Side-chain swaps in a nanobody against a winged helix-turn-helix protein

The target, a winged helix-turn-helix domain-containing protein from the TACK group, has this sequence: MNLDEYSKEQLWKMLVDAVHGSFMYASHKAYVRDSILPSQPEVSALELAERLSIPIAEGIVILEELAEAKKAQAAQPK

The starting binder is a nanobody with this sequence: QVQLVESGGGSVQPGGSLRLSCVVSGYTDILLGVGWFRQVPGKGLEWVSGIEVEEGITYYADSVKGRFTISQDNAKNTVYLQMNSLKPEDTAMYYCAALFLNPITRELSGYWGKGTQVTVSS

A model of the two together, with the target as the first chain:
């Protein structure tokens, strides 16, 4: 891992830890998954931050984790 | 063009204190966080401390907890690292690094400074 990759990885982990430390994180994520994404699948992290009064970093982490979860479901064979 | 400029390094005796500064300028993307890293010659880069800038949440490596304090001055786009109770093992080149979000592409990008030397010896 080069220096740029290391510093980005450590700073990203810091942001994820900050976001997961919020008591409301699970509730905000569920609301985005169930109430926002179905009608606005292209919603931005900035729009989420404004609508939910949450940090921009929380909006980013919510969208990233929900996209990863959807990708994992799509990989399930039928 | 994004610039990160560290300052405040120097030589101190064990038990001494230093305050590092990191001035972040020239950005148009959204600044999410700033971290301090250090490197001893011939060794890998070690994360020291970080701050999430929107909420002001701070984090520390176990080796510096209770001795170092990270803080920010939003009006001056500056992040500080107050280093107290310095030990010889804190001797290193100290770098600040910043993480940015492009709000359109949602890409994350990182930048880091050229470093400031901290030397702790008797």
């Amino acid at each position: 891992m080069n220096l740029d990759e290391y510093s980005k990885e450590q700073l990203w982990k810091m942001l994820v830890d900050a976001v997961h430390g919020s008591f409301m994180y699970a509730s905000h994520k569920a609301y985005v998954r169930d109430s926002i994404l179905p009608s606005q699948p292209e919603v931005s992290a900035l729009e989420l931050a404004e609508r939910l009064s949450i940090p921009i970093a929380e909006g980013i982490v919510i969208l990233e984790e929900l996209a990863e979860a959807k990708k994992a479901q799509a990989a399930q064979p039928k | 063009q994004v610039q990160l400029v560290e300052s405040g390094g120097g030589s101190v005796q064990p038990g001494g204190s230093l305050r590092l500064s990191c001035v972040v300028s020239g950005y148009t993307d959204i600044l999410l966080g700033v971290g301090w890293f250090r490197q001893v010659p011939g060794k890998g880069l070690e994360w020291v401390s970080g701050i999430e800038v929107e909420e002001g949440i701070t984090y520390y490596a176990d080796s510096v907890k209770g001795r170092f304090t990270i803080s920010q001055d939003n009006a001056k786009n500056t992040v500080y690292l107050q280093m107290n109770s310095l030990k010889p093992e804190d001797t290193a080149m100290y770098y600040c690094a910043a993480l940015f979000l492009n709000p359109i592409t949602r890409e994350l990008s990182g930048y880091w400074g050229k470093g400031t030397q901290v030397t702790v010896s008797s």

The site is mostly helical. One stretch of the target, from Leu3 to Ala18, presents the nonpolar side chains of Tyr6, Leu11, Trp12, Met14 and Leu15, with Lys8 and Gln10 among them. A second region includes Leu46, Pro55, Ile56 and Ile60. The nanobody meets the site with all three of its binding loops, CDR1, CDR2 and CDR3, and with framework residues such as Phe37, Trp47 and Trp112. Residues are numbered sequentially along each chain, without an antibody numbering scheme.

Every structure and binding effect here is computed, and none has been measured in a laboratory. Each round makes its swaps in the nanobody and is compared with the running best, which at first is the starting design.

Round 1 makes two CDR3 swaps, Leu108Glu and Gly110Asp, and predicted affinity falls. Leu108 lies against the target's Trp12 and hydrogen-bonds through its backbone to the target's Lys8, while Gly110 has no lasting contact. The variant has no reliable placement on the target. Putting a charge in place of a leucine beside an aromatic ring is a plausible cost, but the two swaps cannot be separated, and both are dropped.

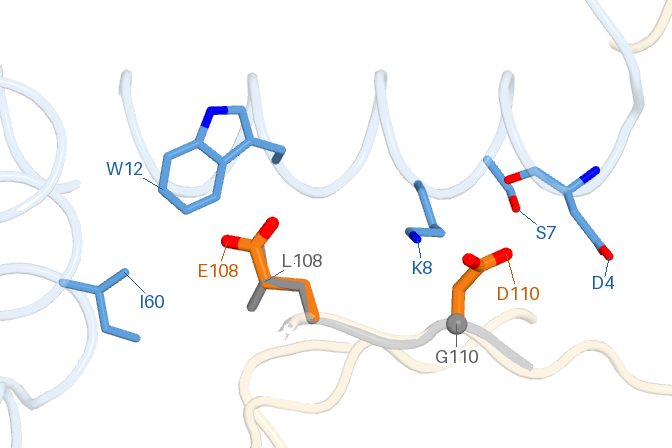
Leu108Glu and Gly110Asp laid onto the earlier pose near target Lys8 and Trp12, with old side chains gray, new ones orange and target residues blue. In every panel, a dashed line is a polar contact in that particular model; the text goes by what most predictions agree on, which may be fewer bonds.

Round 2 tries Ile51Leu in CDR2, which is predicted to be neutral. Either side chain only grazes the target's Met14, so rearranging the same nonpolar atoms probably matters little. Framework Trp47 loses its contact with the target's Gln10 at no evident cost. The starting design remains the running best.

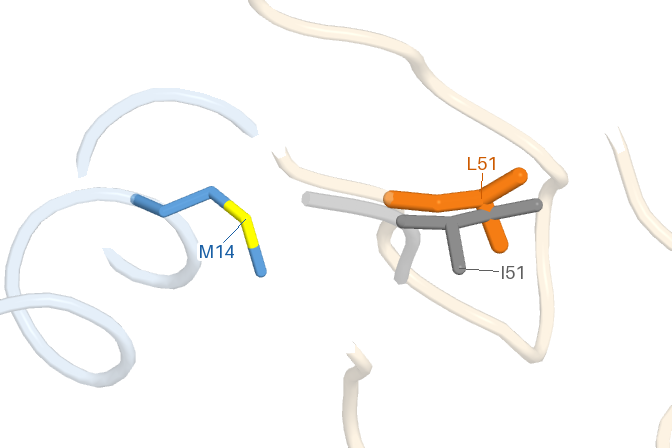
Ile51Leu with target Met14.

In round 3, Gly50Ile and Ile51Lys go into CDR2 together, and the modelled interaction gets weaker. Both original residues sit just within reach of the target's Met14, and after the swaps the complex cannot be modelled with confidence. Isoleucine may crowd a space that suits glycine, or lysine may be a poor substitute for a nonpolar residue. Neither is kept.

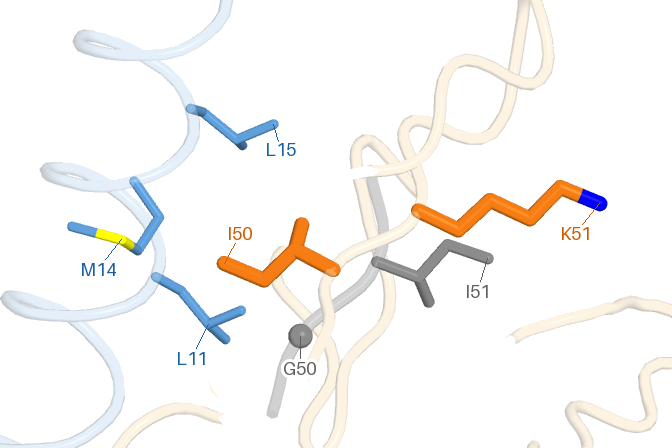
Gly50Ile and Ile51Lys with target Leu11, Met14 and Leu15.

Round 4 brings Tyr59Asp, also in CDR2, and the swap is predicted to be tolerated. Tyr59 rests against the target's Met14, Asp17 and Ala18 and hydrogen-bonds to the backbone of Ala18. Aspartate keeps only a faint contact with Asp17. The nanobody's Phe37 and Leu45 also lose the target's Tyr6, and Trp47 loses its Gln10. The contacts do not explain why so much can go so cheaply. With nothing gained, Tyr59 stays.

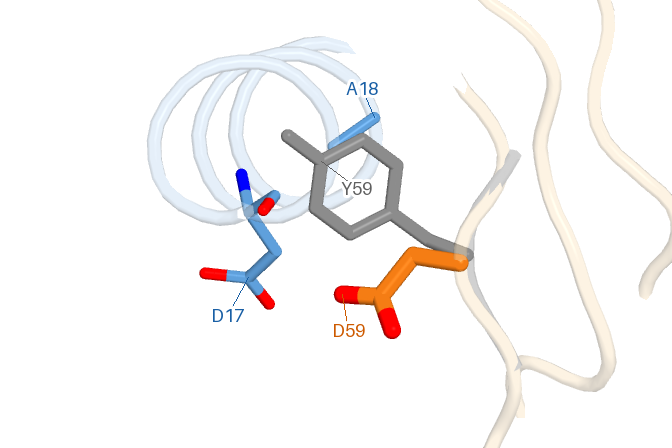
Tyr59Asp with target Asp17 and Ala18, the old binder laid onto the new pose.

Round 5 pairs Ala97Val with Leu99Ile in CDR3, a combination predicted to be deleterious. Ala97 lightly brushes the target's Leu11, and Leu99 sits against both Lys8 and Leu11 on that helix. No dependable pose emerges for the variant. Valine and isoleucine both branch close to the backbone, so the trouble may be shape, although which swap is responsible is unknown. The running best is unchanged.

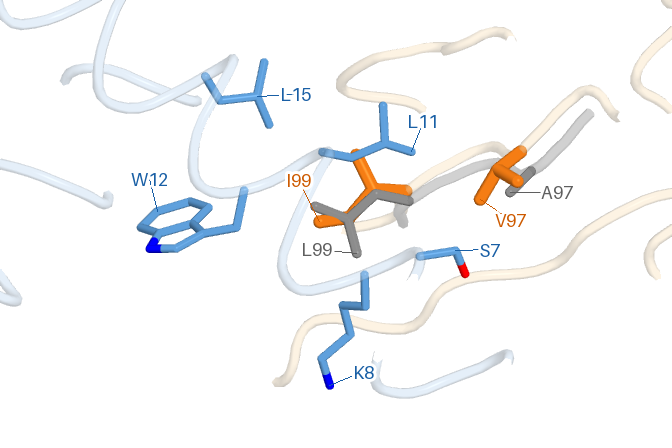
Ala97Val and Leu99Ile with target Lys8, Leu11 and Trp12.

With Gly35Arg in CDR1 and Pro103Val in CDR3, round 6 sees predicted affinity fall. Gly35 is just in touch with the target's Leu11, and Pro103 leans on its Leu46. The variant's position on the target is uncertain. Arginine adds a long, charged side chain where there was none, and losing proline may loosen CDR3, so either could do harm. Both are discarded.

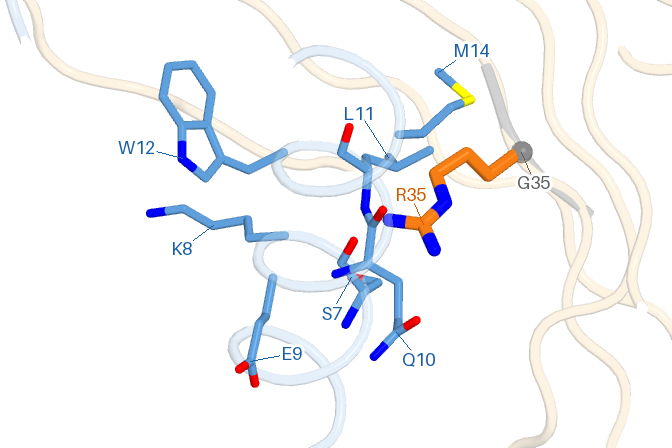
Gly35Arg laid onto the earlier pose, with target residues including Gln10, Leu11 and Met14.

Round 7 makes the single swap Gly35Asn, and the modelled interaction gets weaker. The glycine's slight contact with the target's Leu11 gives way to a complex with no trustworthy pose. Asparagine may be too large for the gap, or its amide may lack hydrogen-bond partners beside a leucine. This makes arginine a reasonable suspect in the previous round, without clearing Pro103Val. Gly35 stays.

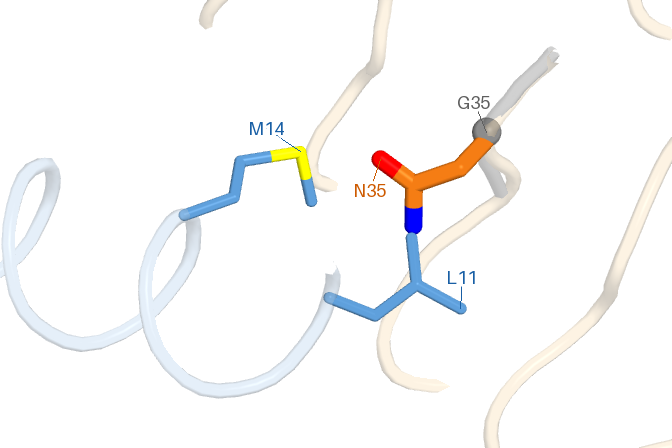
Gly35Asn laid onto the earlier pose, with target Leu11 and Met14.

Round 8 tries Gly110Ala in CDR3, and the swap is predicted to be beneficial. Where glycine makes no consistent contact, alanine rests against the target's Lys8. Lysine has a long hydrocarbon stem below its charged tip, which can be a good partner for a methyl group. Alanine may also steady the backbone. This design becomes the running best.

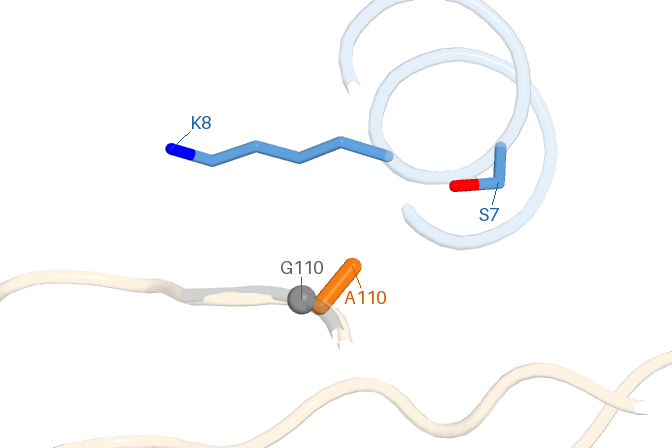
Gly110Ala with target Ser7 and Lys8.

In round 9, CDR3 receives Leu101Tyr, and predicted affinity rises sharply. Both the leucine and the tyrosine lie against the target's Ile60, so the partner is the same. The broader ring plausibly covers this nonpolar patch more fully, though the contacts alone do not account for so large a gain. The nanobody's Arg106 also recovers a hydrogen bond to the backbone of the target's Val43, one seen in the starting design. Tyr101 joins Ala110 in the running best.

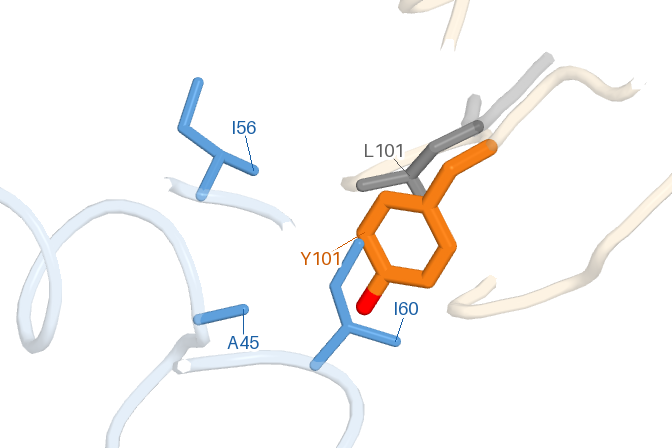
Leu101Tyr with target Ala45, Ile56 and Ile60.

Round 10 reverses a charge in CDR3 with Glu107Arg, and predicted affinity holds level. Neither side chain has a stable contact with the target, which probably explains why the sign of the charge matters so little. Framework Phe37 picks up contact with the target's Leu11 without an overall gain, and the swap is not kept.

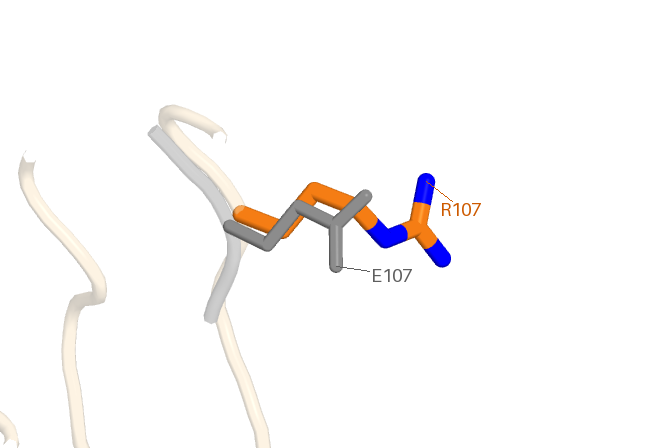
Glu107Arg, with no target residue close enough to be drawn.

Round 11 tests Glu107Leu, which is predicted to be neutral. Leucine finds no regular partner on the target either. Acidic, basic and nonpolar side chains now give much the same result here, suggesting that position 107 lies outside the working interface. The running best keeps its glutamate.

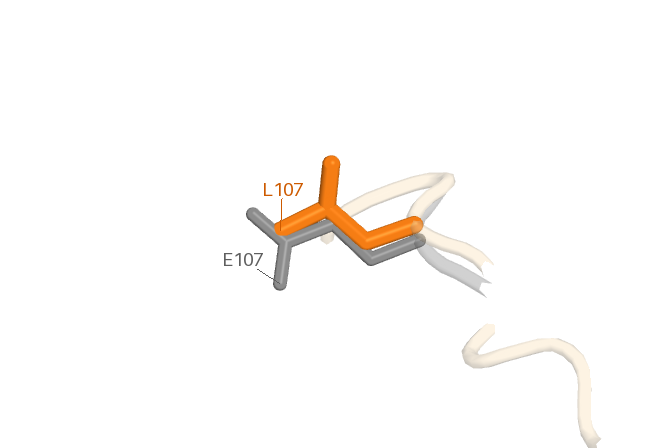
Glu107Leu, with no target residue near enough to show.

Round 12 makes Gly35Ala in CDR1, and the swap is predicted to be tolerated. The added methyl group turns a marginal contact with the target's Leu11 into a firm one. The nanobody's Tyr101 also reaches the target's Ala45, while Trp47 loses a backbone hydrogen bond to its Tyr6. Taken with the asparagine and arginine variants, this suggests room for a very small nonpolar side chain, but no reward for it. Gly35 is retained.

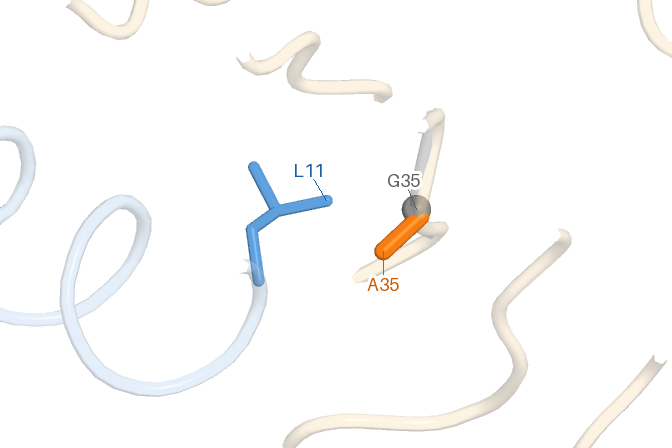
Gly35Ala with target Leu11.

Round 13 combines Val34Leu in CDR1 with Glu52Ser in CDR2, and the modelled interaction is about as strong as before. Val34 skims the target's Leu11, and leucine skims Met14 as well. Glu52 rests on the target's Ala18 in the running best, whereas serine only brushes Met14 and Leu15. The nanobody's Phe37 and Leu99 gain contact with the target's Leu11 and Lys8 respectively, but Arg106 loses its hydrogen bond to Val43. These small shifts may offset one another, and neither swap is carried forward.

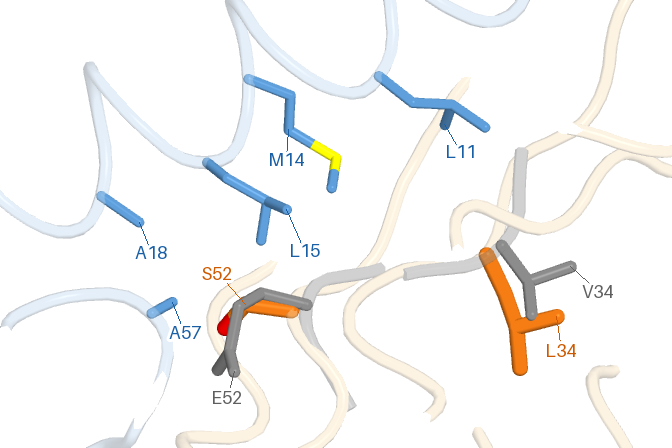
Val34Leu and Glu52Ser with target Leu11, Met14, Leu15 and Ala18.

In round 14, Glu52Ser comes with Thr58Ala, also in CDR2, and the pair is predicted to be neutral. Serine again trades the target's Ala18 for light contact with Met14 and Leu15, and position 58 stays clear of the target. Phe37 and Leu99 make the same gains as before, while the nanobody's Leu32 loses the target's Ile60. Both rounds suggest that the glutamate at 52 is dispensable, but the running best stays as it is.

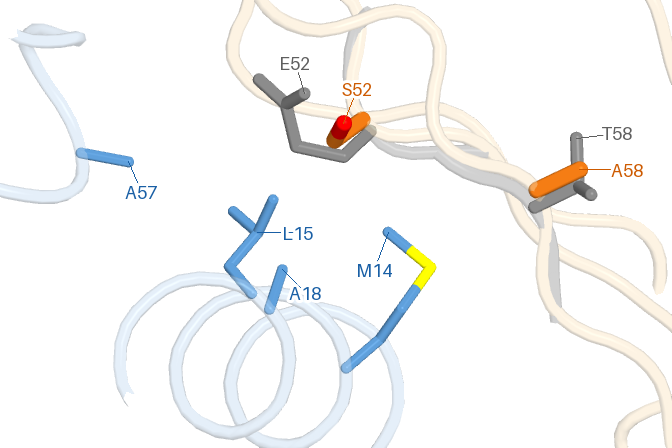
Glu52Ser and Thr58Ala with target Met14, Leu15 and Ala18.

Round 15 puts Leu99Arg into CDR3, and predicted affinity falls steeply. In the running best, Leu99 nestles against the target's Leu11 and Trp12. With arginine, no convincing complex forms in the model. The likely reason is that a long, charged side chain is forced into a nonpolar pocket, close to the like charge of the target's Lys8. Leu99 stays.

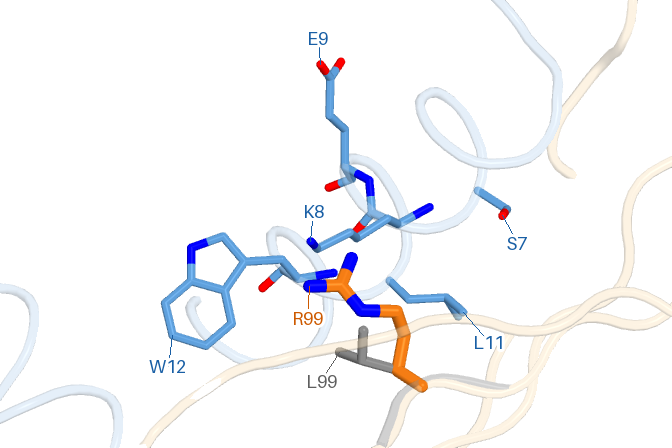
Leu99Arg laid onto the earlier pose, with target Lys8, Leu11 and Trp12.

Round 16 tries Ile57Phe in CDR2, with little change in predicted affinity. Isoleucine sits against the target's Ala18, which the larger ring only grazes. The nanobody's Glu52 loses contact with that alanine and Tyr59 loses its hydrogen bond to it, while framework Tyr95 gains the target's Leu3. As in round 4, contacts around the target's Ala18 seem to be negotiable. The swap is set aside.

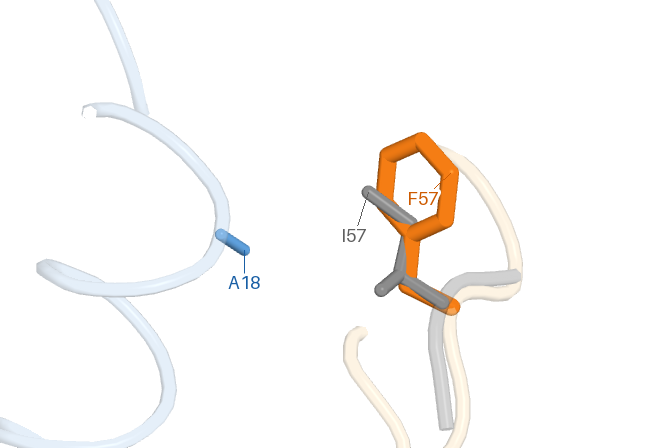
Ile57Phe with target Ala18.

Round 17 makes Tyr101Glu in CDR3, and the swap is predicted to be severely damaging. The ring lying against the target's Ile60 is gone, and the variant cannot be placed with any certainty. A carboxylate is costly to remove from water and would get little in return from an isoleucine. The order at this position, tyrosine above leucine and glutamate far below tyrosine, fits a need for broad nonpolar surface. Tyr101 is kept.

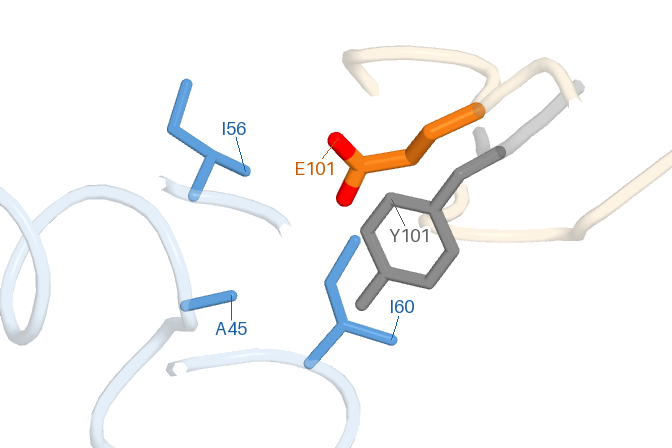
Tyr101Glu with target Ala45, Ile56 and Ile60.

Round 18 joins Gly33Ala in CDR1 to Tyr111Asp in CDR3, and the modelled interaction gets stronger. Gly33 lightly touches the target's Met14, and alanine extends that slight contact to Leu11. Position 111 has no persistent target contact with either side chain. Elsewhere, the nanobody's Phe37, Glu52 and Tyr95 gain contact with the target's Leu11, Leu15 and Leu3 respectively. The binder may settle more closely along the helix, but neither swap is tested alone, so the credit belongs to the pair. Both enter the running best.

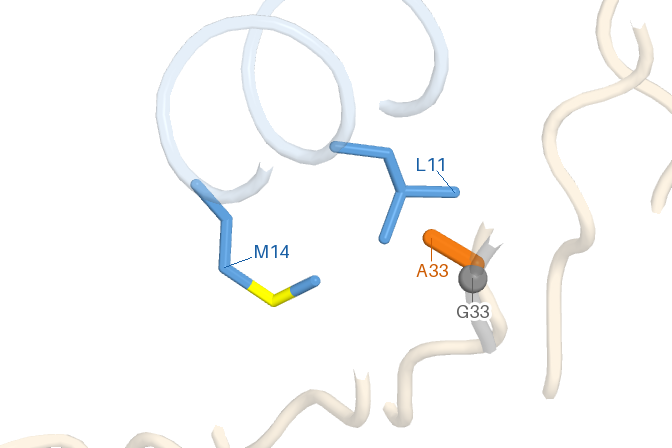
Gly33Ala with target Leu11 and Met14.

The best design overall carries Gly33Ala, Leu101Tyr, Gly110Ala and Tyr111Asp. Its interface is modelled with confidence, and its predicted affinity is far above that of the starting design. Its sequence is: QVQLVESGGGSVQPGGSLRLSCVVSGYTDILLAVGWFRQVPGKGLEWVSGIEVEEGITYYADSVKGRFTISQDNAKNTVYLQMNSLKPEDTAMYYCAALFYNPITRELSADWGKGTQVTVSS

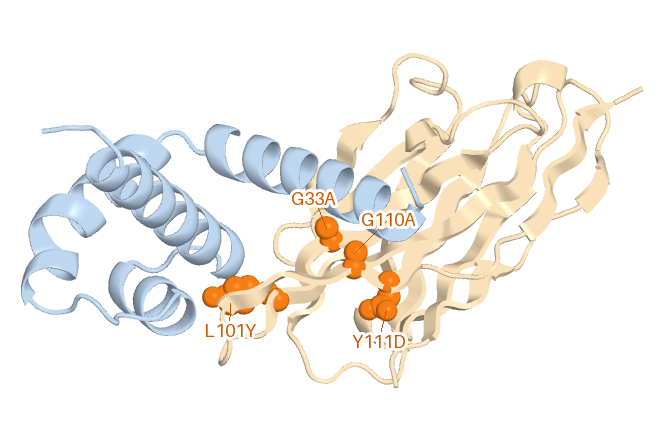
The whole final complex, with the target pale blue, the binder pale orange and the side chains that differ from the start as orange spheres.

Against this target, the predictions favor a close nonpolar fit led by CDR3. The binder does best with tyrosine at 101 against the target's Ile60, leucine at 99 against its Leu11 and Trp12, and alanine at 110 beside its Lys8. Leu108 against the target's Trp12 and Pro103 against its Leu46 are worth preserving, though each was changed only as part of a pair. Binder position 35, facing the target's Leu11, suits glycine or alanine, and alanine at 33 is favored together with aspartate at 111.

Framework Phe37, Leu45, Trp47 and Trp112 line the target's first helix, and the side chains of Glu54 and Arg106 hydrogen-bond to target backbone, but none of these was swapped, so their importance is untested. Binder positions 52, 57, 58, 59 and 107 accept the changes tried without a predicted gain. The predictions argue most strongly against charge at 99 or 101. They also disfavor a larger polar side chain at 35 and, less certainly, added bulk or charge at 50 and 51, acids at 108 and 110, and branching near the backbone at 97 and 99.